The surface that the binder covers on this target, a GGDEF domain-containing protein from Bacteroidota, consists of an exposed β-strand edge and the helices and loops around it. The starting design is a 70-residue minibinder that lays one of its own strands along that edge.

Target sequence: MEANENLYEKIREILGGQPANLKVLEQQIDMDLQLAYFDHAGRLREDLDEAWALERLSCLQEPSYSKDLKRDILARCACIEDVDCYRAIERFLQEGEEELRDWACLALNESRMRLESKLLDESQVFISTGLGGKAEKLRYFVVLMSRANQDFSALHRRVISSEFETCLKQFDADIEQLEFSGPLASLLVLVPMTRPLDSVFKAAIDECNLYGGFLDDAFIVTNVRTLSFEEVREMLEKKARKD

Starting binder sequence: MKKLKEKFEEYEEEEEEDEDEDEDEDEGGFVFLLIEIEPEYDEDNGEFELILYMRTSNGKFRKIKKKLKL

Folding the sequences together gives this model.
């Protein structure tokens, strides 16, 4: 019996097996920025000065104040269970400096989760990745490789396009982008969290390989960011040297 | 990405040692979960490394590493 592990079940296991209401950050926000926000927000809980932050909401509207100060105000406001804080962050997201837009987006989502969590009895889980998602699907960057390291022929490219489109639809997954470069293909896909990623892509690869076994069974998948074909080649060269 | 990940190495925990019993209860609490699947592929095991950065509504932070057969 194959355990059809999927991300949803893994998350439940990590959270002690309890059902959870999952919400997905759809926006693509740099992973390093999200980690910086996590680190900053975590430290604020030890020394959150709500009055200080509330007194400084107007600073968000003043161009002369530093971006570091505004980042701090935004993150502090997100920790306060207050509709006025939510509105201030929302206004800043619409009217404020574009450089701070992703930071403000993270702050807005935290503020919203804090307010909604108070109104609901259910546990809430807010899921984010570097590539974001759409609805209840997460976005992944996938690389397929030629088995013989031969350039994909026009026939192979058509087979990949057709078989991946057909197979992924059966898993309620969507292809947003498909590109080719020599012996490599890259895809940007949306996959429901309840689908086992390996099974989704292996099924498509197996169908392609009915046409002469031209795809490597191994593939690359990430939710952090897209990679250029040059970056992919460098990664594959480093792997080959270690082996 | 490497610079910030080096900073987060201080928060890395073994799964069985992450028993934080000092948490104040927060009714209707929520969790932020940043999920990372690294682009490196481990052909020897047929598994991907899943990294979860978890932050609770009361500010507790955990980094969890798992091997996953996706």
């Amino acid at each position: 019996m194959e355990a059809n592990e999927n991300l949803y079940e893994k998350i439940r296991e990590i959270l002690g097996g309890q059902p959870a209401n999952l919400k997905v950050l759809e926006q693509q926000i740099d992973m390093d920025l999200q980690l910086a926000y996590f680190d900053h927000a975590g430290r604020l809980r030890e020394d959150l000065d709500e009055a200080w932050a509330l007194e400084r909401l107007s600073c968000l509207q003043e161009p002369s104040y530093s971006k570091d100060l505004k980042r701090d105000i935004l993150a502090r406001c997100a920790c306060i269970e207050d509709v006025d804080c939510y509105r201030a962050i929302e206004r800043f997201l619409q009217e404020g400096e574009e450089e701070l837009r992703d930071w403000a987006c993270l702050a807005l989502n935290e503020s919203r989760m804090r307010l909604e969590s108070k109104l609901l009895d259910e546990s809430q889980v807010f899921i984010s990745t570097g590539l974001g998602g759409k609805a209840e699907k997460l976005r992944y960057f996938v690389v397929l490789m030629s088995r013989a390291n031969q350039d994909f022929s026009a026939l192979h490219r058509r087979v990949i396009s057709s078989e991946f489109e057909t197979c992924l639809k059966q898993f309620d997954a969507d292809i947003e982008q498909l590109e080719f470069s020599g012996p490599l293909a890259s895809l940007l896909v949306l996959v429901p969290m309840t689908r086992p990623l390996d099974s989704v892509f292996k099924a498509a690869i197996d169908e392609c390989n009915l046409y002469g076994g031209f795809l490597d069974d191994a593939f690359i998948v990430t939710n952090v960011r897209t990679l250029s074909f040059e970056e992919v080649r460098e990664m594959l060269e480093k792997k080959a040297r270690k082996d | 990405m490497k610079k910030l990940k080096e900073k987060f190495e201080e928060y890395e925990e073994e799964e069985e040692e992450d028993e934080d019993e000092d948490e104040d209860e927060d009714e209707g609490g929520f969790v932020f979960l940043l999920i990372e699947i690294e682009p490196e592929y481990d052909e020897d095991n047929g598994e991907f490394e899943l990294i979860l950065y978890m932050r609770t509504s009361n500010g507790k932070f955990r980094k969890i590493k798992k091997k996953l057969k996706l």

Every structure and binding outcome here comes from computation, with nothing measured in the laboratory.

Binder residues V31, L33 and I35 form backbone hydrogen bonds with target Q124, F126 and S128. Side chains alternate between the faces of a strand, so binder L33 and I35 point toward target I11, while binder F32 and L34 point toward target F38. Each design alters the running best, initially the starting binder.

The first design makes the replacement L34F, at a strand leucine nestled among target M31, Q34, L35, F38 and S128. It scores below the running best. The phenylalanine keeps most of those neighbours but loses target L35, and binder Y53 parts from target F38. A rigid ring probably fits this site less well than a leucine.

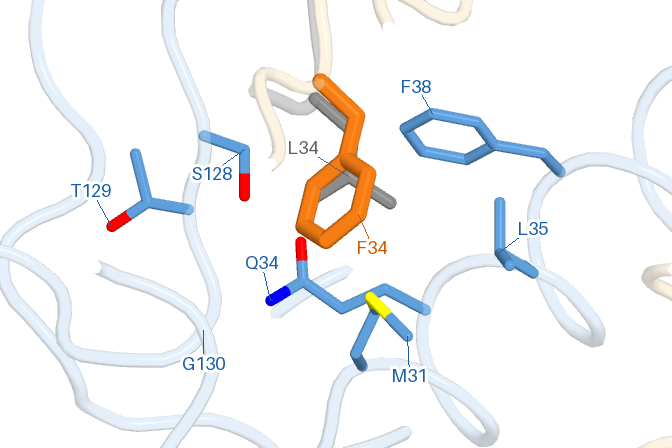
L34F beside target M31, Q34, L35, F38 and S128, with the old side chain gray, the new one orange and target residues blue. In every panel, a dashed line is a polar contact in that particular model; the discussion ignores those that don't recur across predictions.

S57A changes a binder loop serine that only grazes target R45 and R114. The design scores about level with the running best. Alanine grazes the same pair, suggesting that the hydroxyl contributes little.

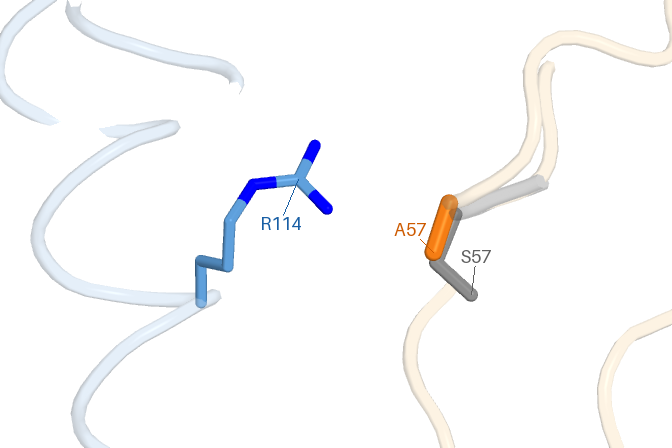
S57A near target R114.

Next come F30H, L34F and I37P. Binder F30 rests on target M113, R114 and Q124, L34 occupies the site beside target F38, and I37 contacts target Y140, T222 and N223, hydrogen bonding to the last two. Together they score far below the running best, with no reliable placement of the binder. L34F is already unfavorable alone, and proline, lacking a backbone NH, may also disrupt the strand.

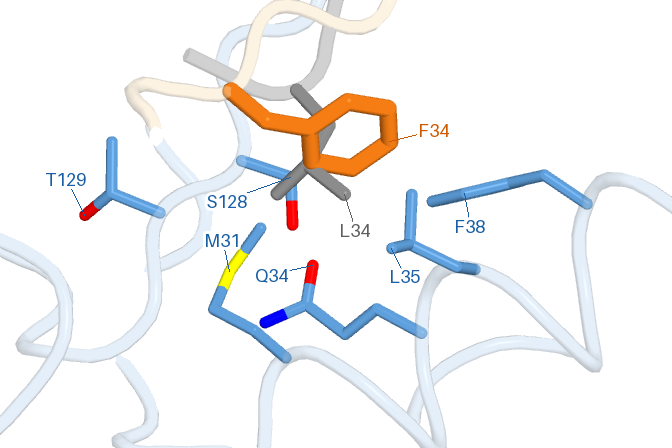
L34F among target M31, Q34, L35, F38, S128 and T129.

F30Y, P39E and L68E alter the binder's ring on target M113 and R114, its proline on target T222, L227 and M235, and its leucine on target E5 and K10. This design scores roughly even with the running best. The tyrosine hydrogen bonds to target E110, binder E39 pairs its backbone with target V221, and binder E68 forms a salt bridge with target K10. Lost packing, including binder F32 on target E110, may offset these gains.

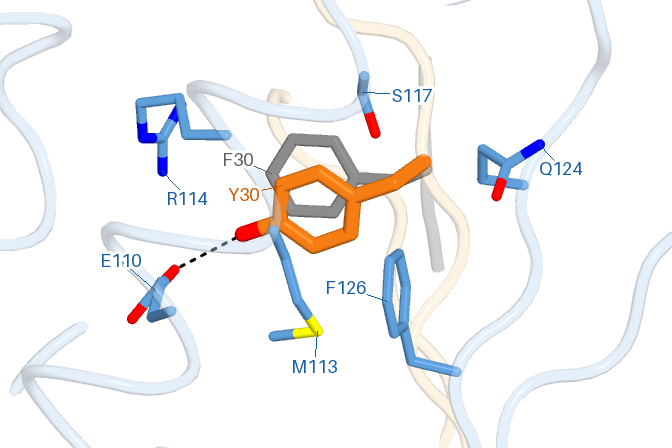
F30Y with target E110, M113, R114, S117, Q124 and F126.

Another design combines K7D, F30W and L70W. The binder's helix lysine bridges to target D39 but lies near the like-charged R43, F30 covers target M113, and the terminal leucine holds target L197 and D198 through its backbone. The set scores neither above nor below the running best. The aspartate makes no lasting contact, while binder W30 adds target E110 and F126, and W70 adds target L7 and P196. Broader contact evidently need not improve a prediction.

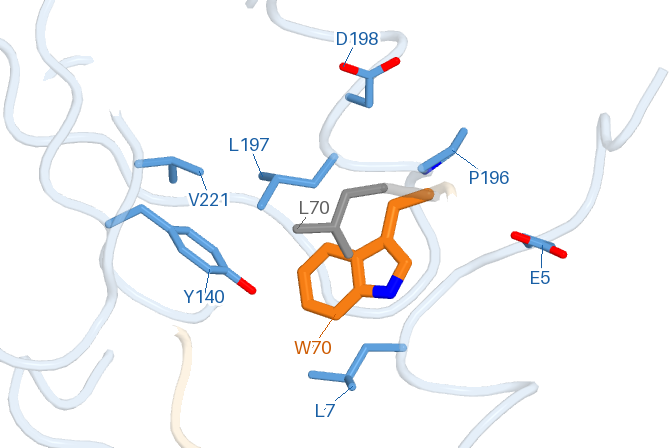
L70W near target L7, P196, L197 and D198.

K2Q, F30Q and L33E replace a binder lysine with no stable partner, the ring on target M113, and a strand leucine lying against target I11 and V125. The result falls far below the running best, and the binder's position becomes uncertain. Burying a carboxylate among nonpolar side chains is a likely cause, though it is not tested alone.

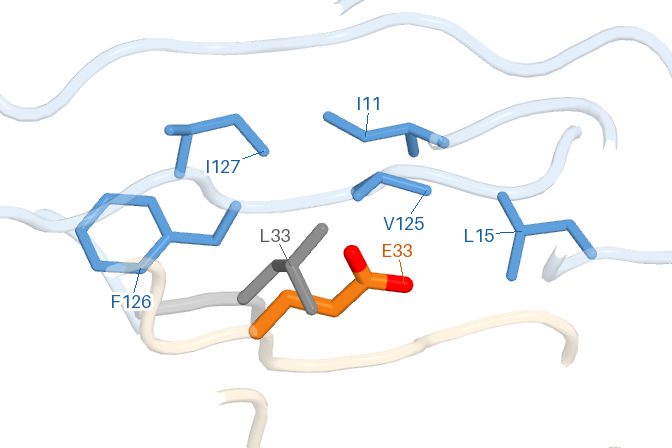
L33E facing target I11, L15, V125, F126 and I127.

In Y41I, L52E and S57N, the binder's tyrosine brushes target A218 and K239, its leucine leans on target I14, and its serine skims target R45 and R114. The design scores below the running best. The isoleucine settles against target K239, but the glutamate and asparagine find no steady partners. Uncovering the hydrophobic target I14 could account for some of the decline.

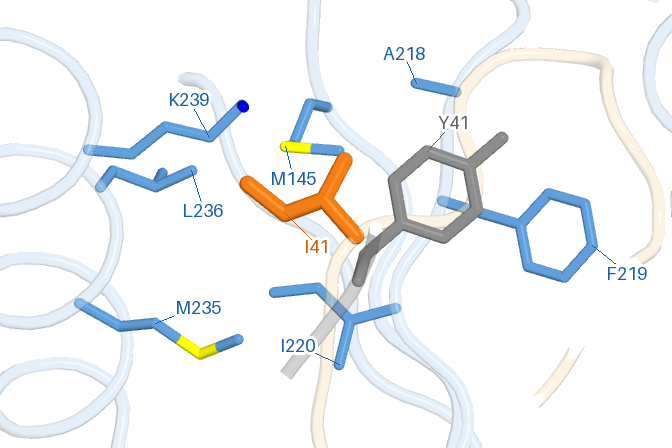
Y41I near target M145, A218, I220, L236 and K239.

E38D, Y53P and L70F involve a binder glutamate just reaching target V221 and T222, a second-strand tyrosine on target L35 and F38, and the terminal leucine at target L197. They score far below the running best, yielding no dependable complex. Proline is the main suspect, since it both removes an aromatic contact and interrupts the binder's sheet hydrogen bonding.

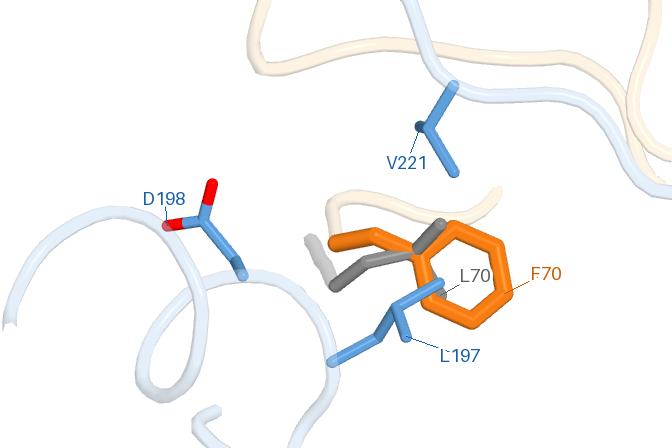
L70F beside target L197, D198 and V221.

L33Y, L52Y and L68K replace three binder leucines, which touch target I11 and V125, target I14, and target E5 and K10, respectively. The design lands far below the running best, without a trustworthy binding arrangement. Two bulky, hydroxyl-bearing rings may crowd the nonpolar face of the target helix, and the lysine could repel target K10.

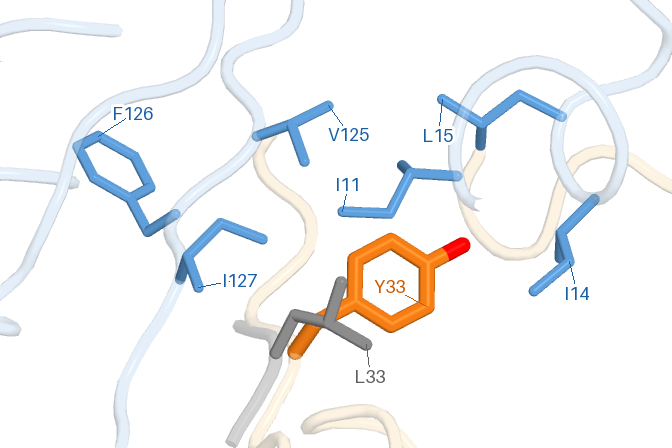
L33Y with target I11, I14, L15, V125, F126 and I127.

The next replacements are I35S, R55A and L68F. Binder I35 sits against target L7, I11 and I127, R55 touches target F38 and bridges to E110, and L68 meets target E5 and K10. This combination scores far below the running best, and the binder cannot be placed with confidence. Serine would leave a hydrophobic site underfilled and alanine removes a salt bridge, so either could contribute.

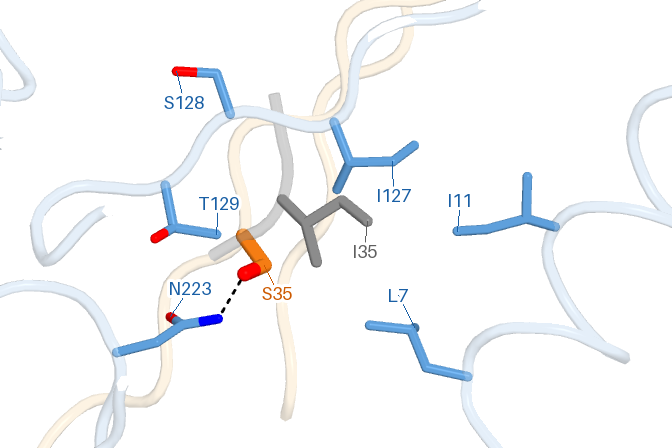
I35S among target L7, I11, I127, S128, T129 and N223.

F30Y, L33S and E36M change the binder's ring on target M113, its leucine on target I11 and V125, and a strand glutamate touching target M31 and V224. The design scores far below the running best, with no convincing docking. Because F30Y is tolerated in another combination, suspicion falls more on the small, polar serine at position 33, although the methionine cannot be excluded.

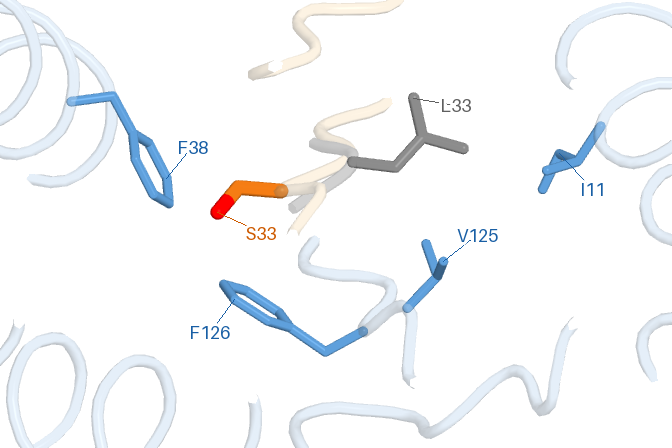
L33S near target I11, F38, V125 and F126.

E36H alone replaces that binder glutamate between target M31 and V224. It scores on a par with the running best. Histidine keeps both contacts, so a negative charge appears unnecessary here.

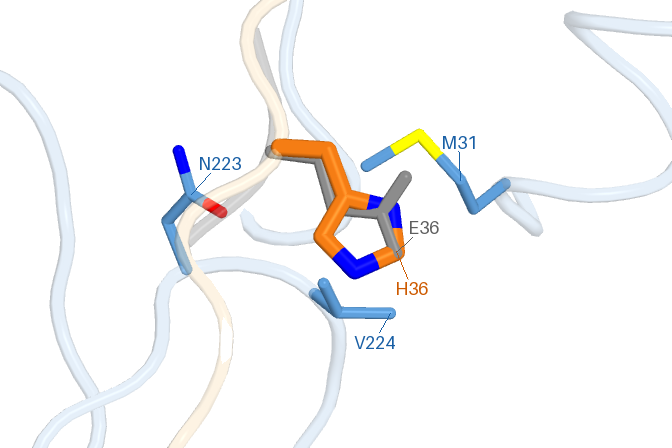
E36H with target M31, N223 and V224.

F30P changes the loop phenylalanine just before the binder's first strand, which covers target M113, R114 and Q124. The design scores above the running best and takes its place. Proline retains target M113 and R114, while farther away binder Y41 gains hydrogen bonds to target D198 and K202. The local contacts do not explain the gain, but proline may stiffen the entry into the strand.

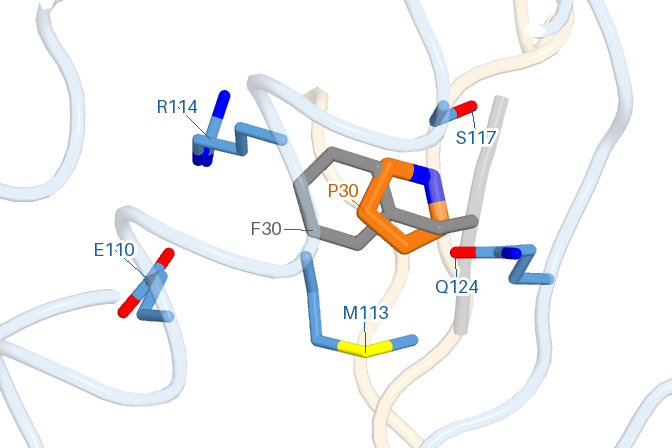
F30P beside target E110, M113, R114, S117 and Q124.

With P30 carried forward, E38F replaces the binder glutamate at the fringe of target V221 and T222. The design scores much the same as the running best. The ring merely brushes target V221, so it probably has little surface to bury.

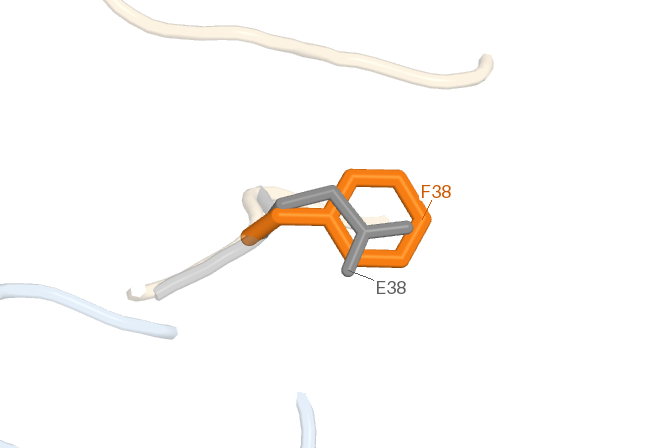
E38F, with no target residue close enough to draw.

L34H, N58E and L70N alter the binder's leucine beside target F38, a loop asparagine grazing target R45, and the terminal leucine, now on target L7, K10 and L197. The design scores far below the running best. The binder shifts, and its histidine hydrogen bonds to target S128 but loses target Q34 and F38. The glutamate still only grazes target R45, and the new asparagine has no steady contact. Polar bonds seem a poor exchange for the lost hydrophobic packing.

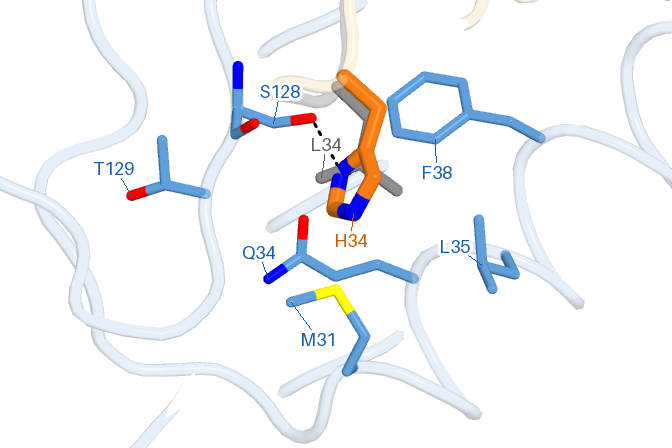
L34H among target M31, Q34, L35, F38, S128 and T129.

F8M, P39K and L68Y replace the binder's helix phenylalanine on target L35 and D39, its proline on target T222 and M235, and its leucine on target K10. Scoring above the running best, this design succeeds it. The methionine and tyrosine keep their predecessors' partners. The lysine forms a salt bridge with target D198, lies along target F219 and V221, and pairs its backbone with V221. Glutamate at this position also makes that backbone bond, so the salt bridge may be the useful addition, though no design isolates it.

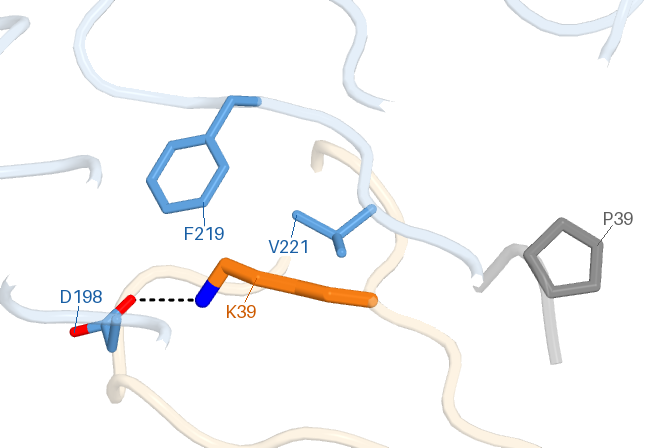
P39K with target D198, F219 and V221, the old binder overlaid on the new pose.

On that background come M1Q, V31I and S57A. The binder's methionine touches target D32, its valine pairs with the backbone of target Q124 and F126, and its serine skims target R114. The design scores about equal to the running best, which stays. Isoleucine preserves the pairing and reaches target L15, and the alanine backbone bonds to target R114, but glutamine loses target D32. These small changes may cancel.

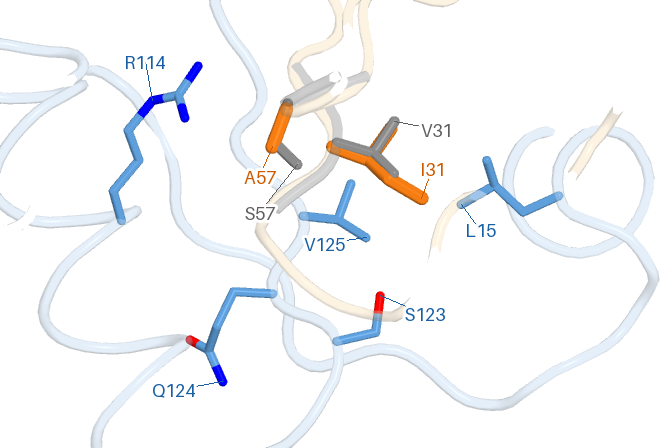
V31I and S57A with target L15, R114, S123, Q124 and V125.

The best design overall carries F8M, F30P, P39K and L68Y. It scores far above the starting binder, and its interface is predicted with confidence.

Final binder sequence: MKKLKEKMEEYEEEEEEDEDEDEDEDEGGPVFLLIEIEKEYDEDNGEFELILYMRTSNGKFRKIKKKYKL

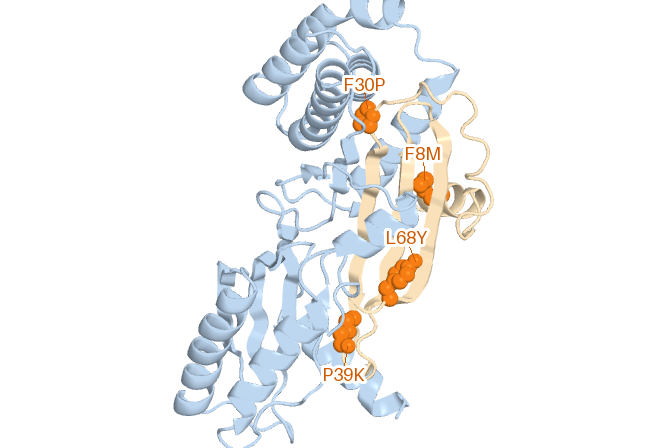
The whole final complex, with the target pale blue, the binder pale orange and side chains that differ from the start as orange spheres.

The predictions favor a binder strand that pairs with target Q124, F126 and S128 and continues to N223 and V221. Binder positions 33 and 35 appear to need aliphatic side chains against target I11, V125 and I127, although the evidence comes from combined replacements. On the other face, leucine is preferred at binder position 34, joining binder F32, Y53 and F61 around target F38. At the strand's ends, the predictions favor proline at binder position 30 and, less certainly, lysine at 39 reaching target D198. Binder positions 36, 38 and 57 tolerate the single replacements tried. The changes to avoid are rings at position 34 and, judging from combinations, polar or charged side chains at 33, 35 and 52 and proline at strand positions 37 and 53.